User: The target is a bacterial glycolipid-binding domain-containing protein.

Target sequence: MTSSIIWHRLDLPGHEIGKLVLRDDHRELSGTAIFTYERNPCKLDYLVVCDTGWRTRLARVTGVVGDREIDLSVSVDEEQRWRFNGDDCPAVSGCVDIDFGFSPSTNLLPVRRLSLKVGAAAEVKAAWLPFPSLTFEVLSQVYRRVGERTYQYESGDGTFVRVLEVNEAGFVTKYPGLWQAE

Starting minibinder: GLTPEEARRERDRIRRLAAIVAEKMRRLQAEIDAAGDRDARRKLKALQRRLRRILRKLARARPDELIEIQIQMRHLYDAVHALAHEFRARQ

Here is the predicted structure of the unmutated complex.
């Protein structure tokens, strides 16, 4: 099964394509974001591979941020130990989901993994790649399913709160102020 | 548009994020000063000017401007985080 989506950015000039492929033994989330950041052209191609339980196992991000070359490789073992470009990354030990600061694509992962009923909520800790640093940090989050296709997302110890709209595949279709599906 | 109550909550969230950013800047300033890193000091000063501009915008903001201002503050947070990472990688 294959699902795809295109977003435009609401905060910067930019667009992104995302694609989800369900395989018998894993999940593949991929895409390409093209945008301008502080007058620098950026192109980031990404792949995230999850197990059938939506737990992150591998990720790759390649491309450019202005003249800065990006080539990031991530692996996660069965004990949620993270490696970043071949090095142990204990800062995000125990995190289950990868979260790209440059893309709404990875919000799909906890949406699918948590399988919340309407009215339910869960706290999660994401292995976050903030943009533009692209260096792992833990991001504490809360997902509350407030309707069939809507989640109240919270991060930054409550300093950031948005109601996200998602489609049937779990892709974010509206991220107020940041991304909107075309 | 935001209701008056939603706008009050959003202003409070922006103020709390600004306080977090300011604290990160203060700690980073101390590290930069201890290292004597002139380039990092210049970059941090520019970010401190951005914080003051965003706070002035917040003080005058209508409810329909708050989502944009929150995003500006988040971009500033990200820029401070990036500077801290660059600086610490050189230590």
């Amino acid at each position: 099964m294959t699902s795809s989506i295109i977003w435009h950015r609401l905060d910067l000039p930019g667009h992104e394509i995302g694609k989800l492929v369900l395989r018998d033994d894993h999940r593949e989330l991929s895409g390409t974001a093209i945008f301008t950041y502080e007058r620098n052209p950026c192109k980031l191609d990404y792949l995230v591979v999850c197990d059938t339980g939506w737990r992150t196992r591998l990720a790759r991000v390649t491309g450019v941020v202005g003249d800065r070359e990006i080539d990031l490789s991530v692996s996660v073992d069965e004990e949620q130990r993270w490696r970043f470009n071949g090095d142990d990354c204990p800062a995000v030990s125990g995190c289950v989901d990868i979260d790209f600061g440059f893309s709404p694509s990875t919000n799909l992962l906890p949406v699918r993994r948590l399988s919340l009923k309407v009215g339910a909520a869960a706290e999660v800790k994401a292995a976050w790649l903030p943009f533009p640093s692209l260096t792992f940090e833990v991001l504490s989050q809360v997902y509350r399913r407030v309707g069939e296709r809507t989640y109240q997302y919270e991060s930054g110890d409550g300093t950031f709160v948005r109601v996200l709209e998602v489609n049937e595949a779990g892709f974010v279709t509206k991220y107020p102020g940041l991304w909107q599906a075309e | 548009g935001l209701t008056p109550e939603e706008a009050r909550r959003e202003r409070d969230r922006i103020r709390r994020l600004a306080a977090i950013v300011a604290e990160k800047m203060r700690r980073l300033q101390a590290e930069i000063d201890a290292a004597g890193d002139r380039d990092a000091r210049r970059k941090l000063k520019a970010l401190q000017r951005r914080l003051r501009r965003i706070l002035r915008k917040l003080a005058r903001a209508r409810p329909d401007e708050l989502i944009e201002i929150q995003i500006q503050m988040r971009h500033l947070y990200d820029a401070v985080h990036a500077l801290a990472h660059e600086f610490r990688a050189r230590q």

All structures and binding effects discussed here are computed, not measured.

The starting design is our first reference. Its Tyr77, on helix 3, rests against target Trp128. Would ordering Tyr77Asp give me a better binder?

Reply: No, the prediction is an equivalent binder, so the reference stays. Asp77 makes no lasting contact, while binder His81 gains packing against target Glu137. The aromatic contact appears dispensable, or compensated.

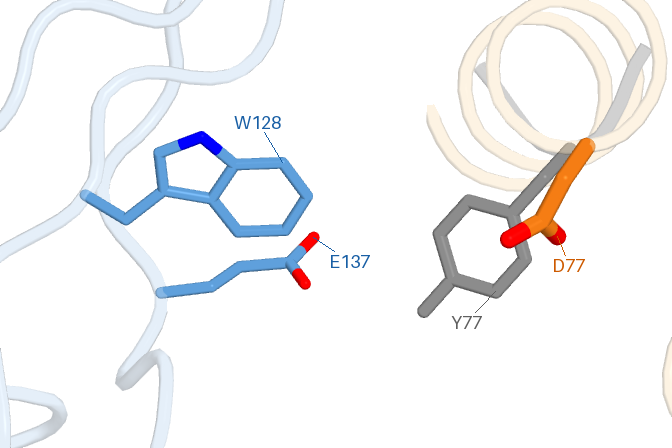
Tyr77Asp, with the old side chain gray, the new one orange, and target Trp128 and Glu137 blue. These views use one predicted model apiece and draw its polar contacts as dashes; the text counts only contacts that most of the models share.

User: Binder Arg74, on helix 3, only grazes target Trp128, Ser155 and Phe160. What is the expected outcome of Arg74Glu?

Reply: Likely comparable to the reference, which stands. Glu74 lies against Phe160 and forms a salt bridge with target Arg162, but binder Glu10 loses its own bridge to that arginine. Despite added contacts elsewhere, the exchange may simply cancel out.

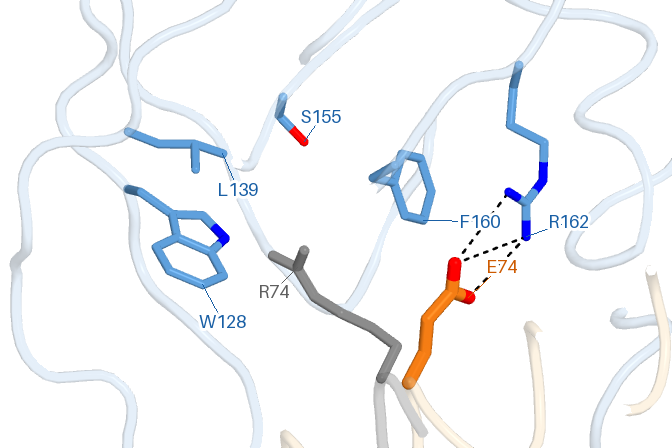
Arg74Glu with target Trp128, Phe160 and Arg162.

User: Before I order Arg74Ala, which trims that same lightly touching arginine, does it hurt binding?

Reply: Yes, predicted binding suffers, so Arg74 stays. Ala74 has no stable contact, and binder Gln70 moves its hydrogen bond from the target's Thr159 backbone to Arg162. Alanine is probably too short to reach Phe160.

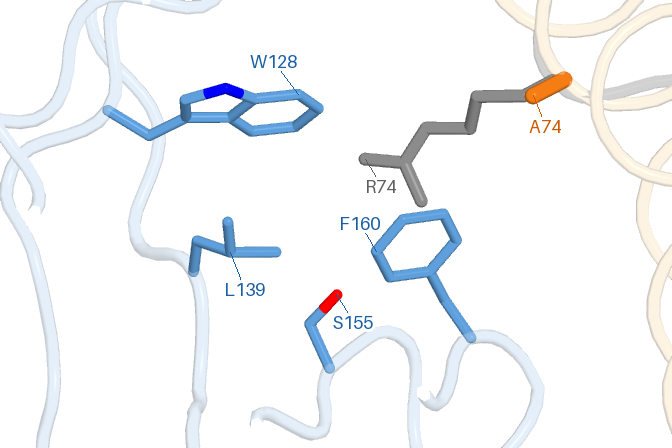
Arg74Ala with target Trp128, Ser155 and Phe160.

User: On helix 1, binder Ile20 just brushes target Thr159. Does Ile20Asn reduce affinity?

Reply: No, computed affinity seems steady, and the reference is unchanged. Asn20 also brushes Thr159, suggesting a peripheral position that tolerates polarity. Binder Gln70 switches partners as in the previous trial, so that switch alone probably does not explain the alanine's loss.

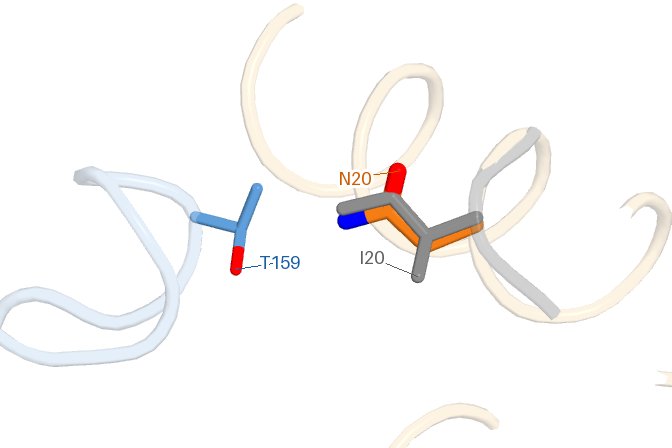
Ile20Asn with target Thr159.

User: Binder Arg13, on helix 1, lies against target Thr159 and Val161. Might Arg13His make this a weaker binder?

Reply: Yes, a far weaker one by prediction, so Arg13 stays. No reliable bound arrangement emerges, leaving no contacts to interpret. Plausibly, a compact ring cannot replace the packing of arginine's long side chain.

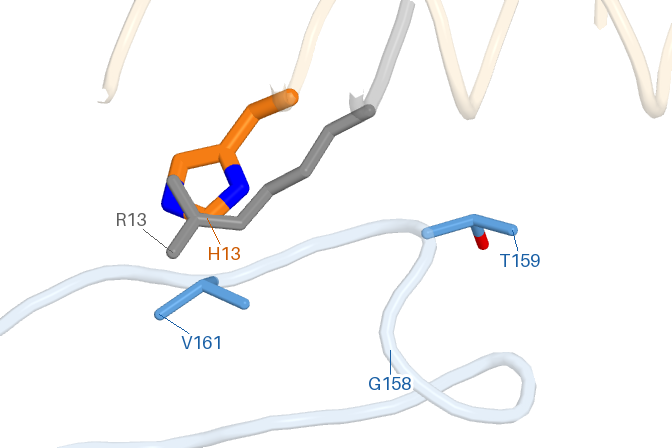
Arg13His with target Gly158, Thr159 and Val161.

User: Binder Ile71, on helix 3, nestles against target Gly177 and Leu178. Would Ile71Leu give me a better binder?

Reply: No, it is predicted to be much worse and is not kept. Leu71 touches the same residues, so the contacts do not explain the drop. Moving the branch one carbon outward may spoil a close fit.

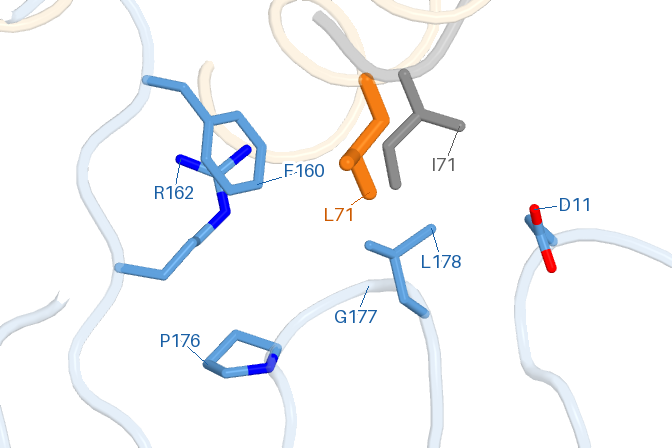
Ile71Leu with target Pro176, Gly177 and Leu178.

User: Back at binder Arg74, which skims target Trp128, Ser155 and Phe160, what is expected of Arg74Trp?

Reply: Binding is likely impaired relative to the reference, which we retain. Despite its size, Trp74 finds no persistent contact. Taken with alanine and glutamate, this suggests the position suits a flexible, charged side chain that reaches Phe160.

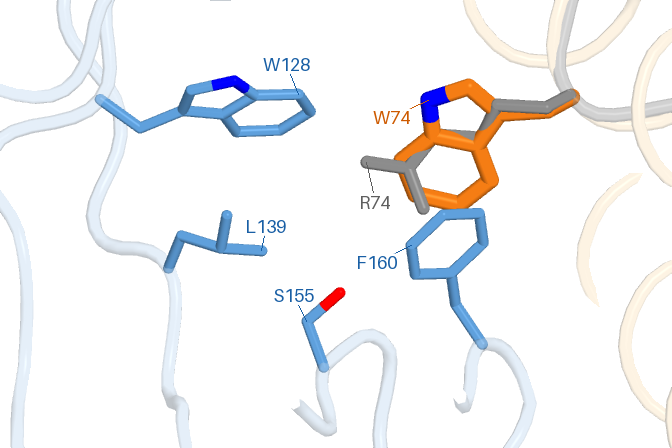
Arg74Trp with target Trp128, Leu139 and Phe160.

User: Binder His81, on helix 3, hydrogen-bonds to target Ser133 and Glu137. Before His81Ile goes on the order sheet, does it hurt binding?

Reply: No, it is actually predicted to help, and this variant becomes the reference. Ile81 gives up both hydrogen bonds and packs against Glu137. Those bonds may have barely repaid the cost of displacing water, whereas isoleucine can cover the nonpolar stem of the glutamate.

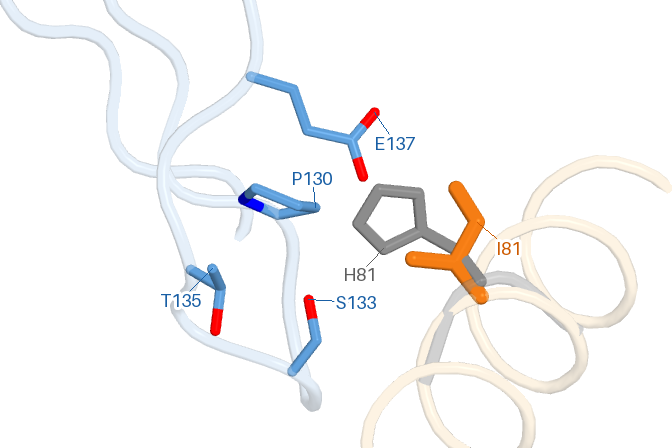
His81Ile with target Ser133, Thr135 and Glu137.

User: One helical turn along, binder His85 both touches and hydrogen-bonds to target Thr135. Does His85Gln reduce affinity?

Reply: Yes, modelled affinity falls sharply, so His85 stays. Gln85 still touches Thr135 but hydrogen-bonds to target Glu137 instead. That modest change hardly explains so large a loss; the shape of histidine's ring may matter.

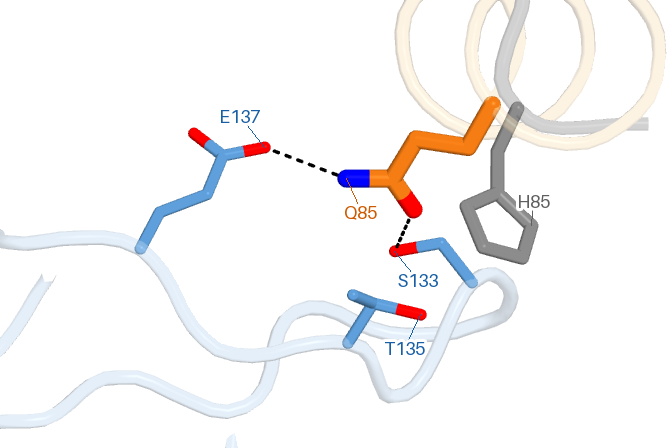
His85Gln with target Ser133, Thr135 and Glu137.

User: In the reference, binder Arg16 on helix 1 hydrogen-bonds to the backbone of target Gly158. I wonder whether Arg16Lys makes a weaker binder.

Reply: Not weaker, just equivalent in the predictions, so the reference holds. Lys16 bonds to the backbone of target Asp157 and leans on Thr159. Another long, positive hydrogen-bond donor apparently serves this loop equally well.

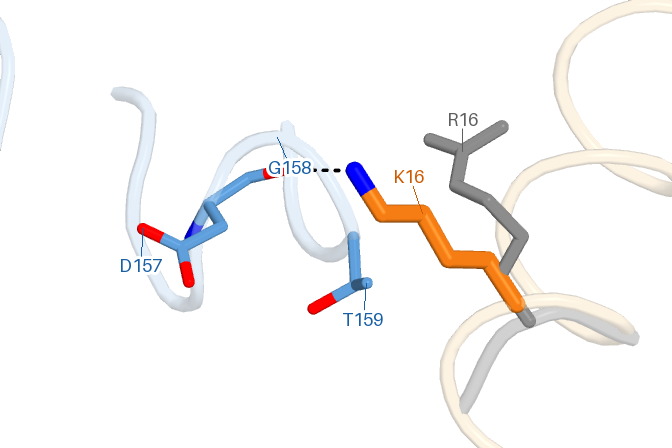
Arg16Lys with target Asp157, Gly158 and Thr159.

User: Binder Ile20 has only its glancing contact with target Thr159. Would ordering Ile20Leu give me a better binder?

Reply: No, an equivalent one is expected, and Ile20 stays. Leu20 skims target Gly156 and Thr159, while binder Ile81 gains contact with target Trp128. As with asparagine, position 20 seems too peripheral to matter much.

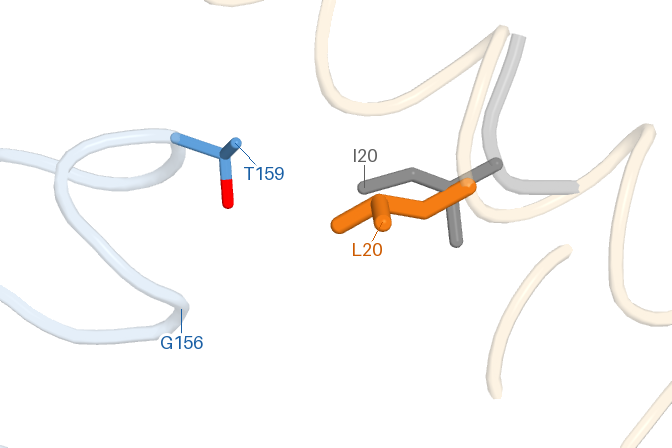
Ile20Leu with target Gly156 and Thr159.

User: Arg16Asn replaces the binder arginine that bonds to target Gly158. What outcome is expected?

Reply: Likely impaired relative to the reference, so Arg16 remains. Asn16 scarcely reaches target Thr159 and loses the backbone bond. Binder His85 also loses its hydrogen bond to target Thr135, although binder Ile81 picks up target Trp128. Since lysine is tolerated, length, positive charge or both probably count here.

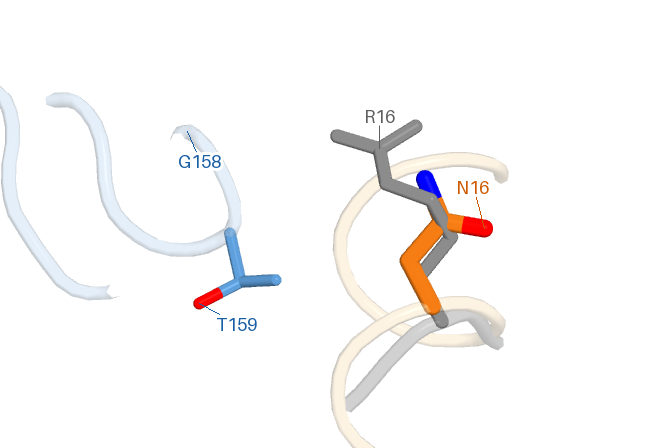
Arg16Asn with target Gly158 and Thr159.

User: Arg13Leu changes the binder residue lying on target Thr159 and Val161. Before I order it, does it hurt binding?

Reply: Yes, computed binding suffers badly, and the reference keeps Arg13. As with histidine, the binder cannot be placed with confidence. Hydrophobicity alone seems insufficient, and arginine's reach or charged tip may be needed.

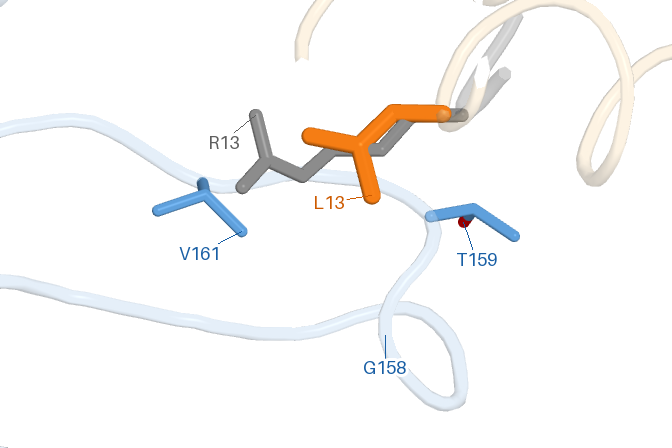
Arg13Leu with target Gly158, Thr159 and Val161.

User: Binder Asp78, on helix 3, makes faint contact with target Trp128, Pro130, Phe131 and Pro132. Does Asp78His reduce affinity?

Reply: No, predicted affinity increases, and Asp78His joins His81Ile in the reference. His78 settles against Trp128, while binder Ile81 loses its packing on target Glu137. A ring probably suits this aromatic, proline-rich patch better than a carboxylate, which prefers to stay hydrated.

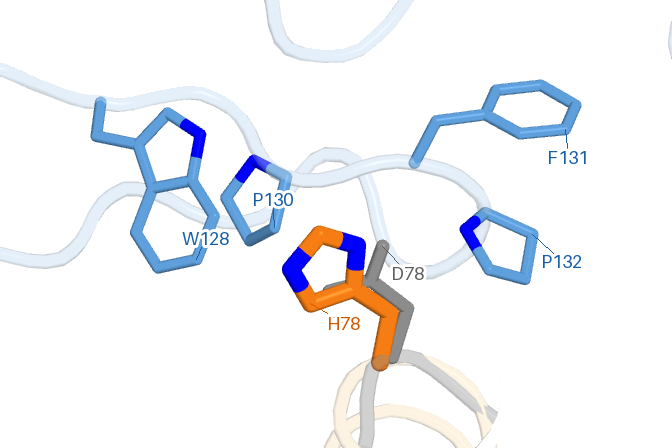
Asp78His with target Trp128, Pro130, Phe131 and Pro132.

User: Binder Ile71 still sits against target Gly177 and Leu178. Could you tell me whether Ile71Val makes a weaker binder?

Reply: Not weaker; it is predicted to be stronger, and becomes the reference. Val71 keeps the same partners, so contacts alone give no explanation. Valine retains isoleucine's branching near the backbone with one carbon fewer. Given leucine's large loss, a tight site favoring that compact shape seems likely.

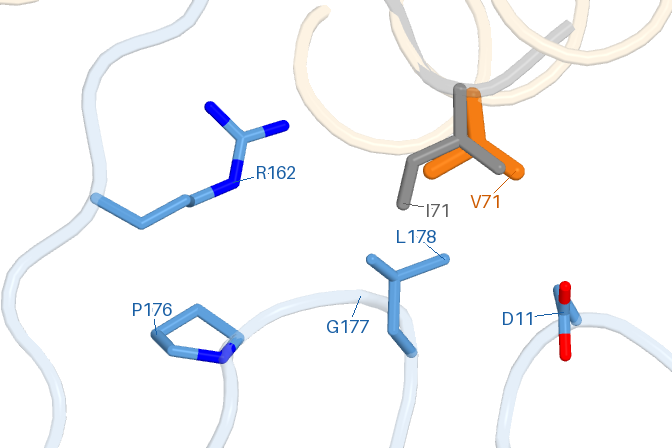
Ile71Val with target Pro176, Gly177 and Leu178.

User: Which design ranks best overall?

Reply: Ile71Val+Asp78His+His81Ile, which has a confidently modelled interface and is predicted to bind far better than the start.

Its sequence: GLTPEEARRERDRIRRLAAIVAEKMRRLQAEIDAAGDRDARRKLKALQRRLRRILRKLARARPDELIEIQVQMRHLYHAVIALAHEFRARQ

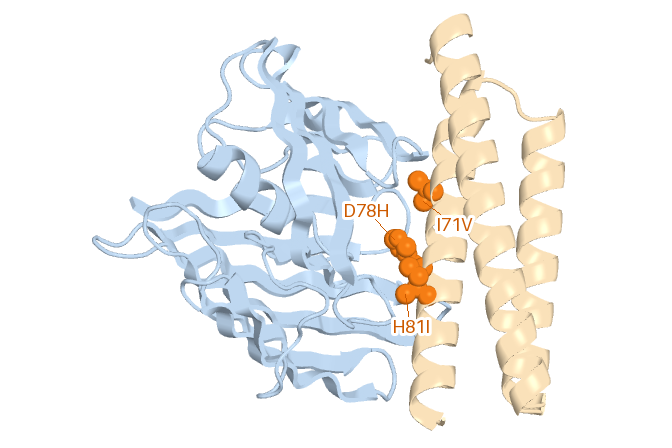
The final complex, with the target pale blue, the binder pale orange, and the mutated side chains as orange spheres.

User: What does this target want from a binder?

Reply: On binder helix 1, the predictions favor Arg13 against target Thr159 and Val161, and a long, positive residue at 16 reaching the neighboring loop backbone. On helix 3, they favor compact valine at 71 against target Gly177 and Leu178, and arginine or glutamate at 74 by target Phe160. Further along, they prefer histidine at 78 against target Trp128, nonpolar isoleucine at 81, and histidine at 85 by target Thr135 and Glu137.

The best model also keeps salt bridges from binder Glu10 and Arg50 to target Arg162 and Glu38, respectively, plus contacts from binder Leu17, Gln70, His75 and Ala82, though no trial mutates these. Binder positions 20 and 77 appear tolerant.

The predictions argue most strongly against histidine or leucine at 13, leucine at 71 and glutamine at 85. They also disfavor a short, neutral side chain at 16 and a tiny or bulky aromatic one at 74.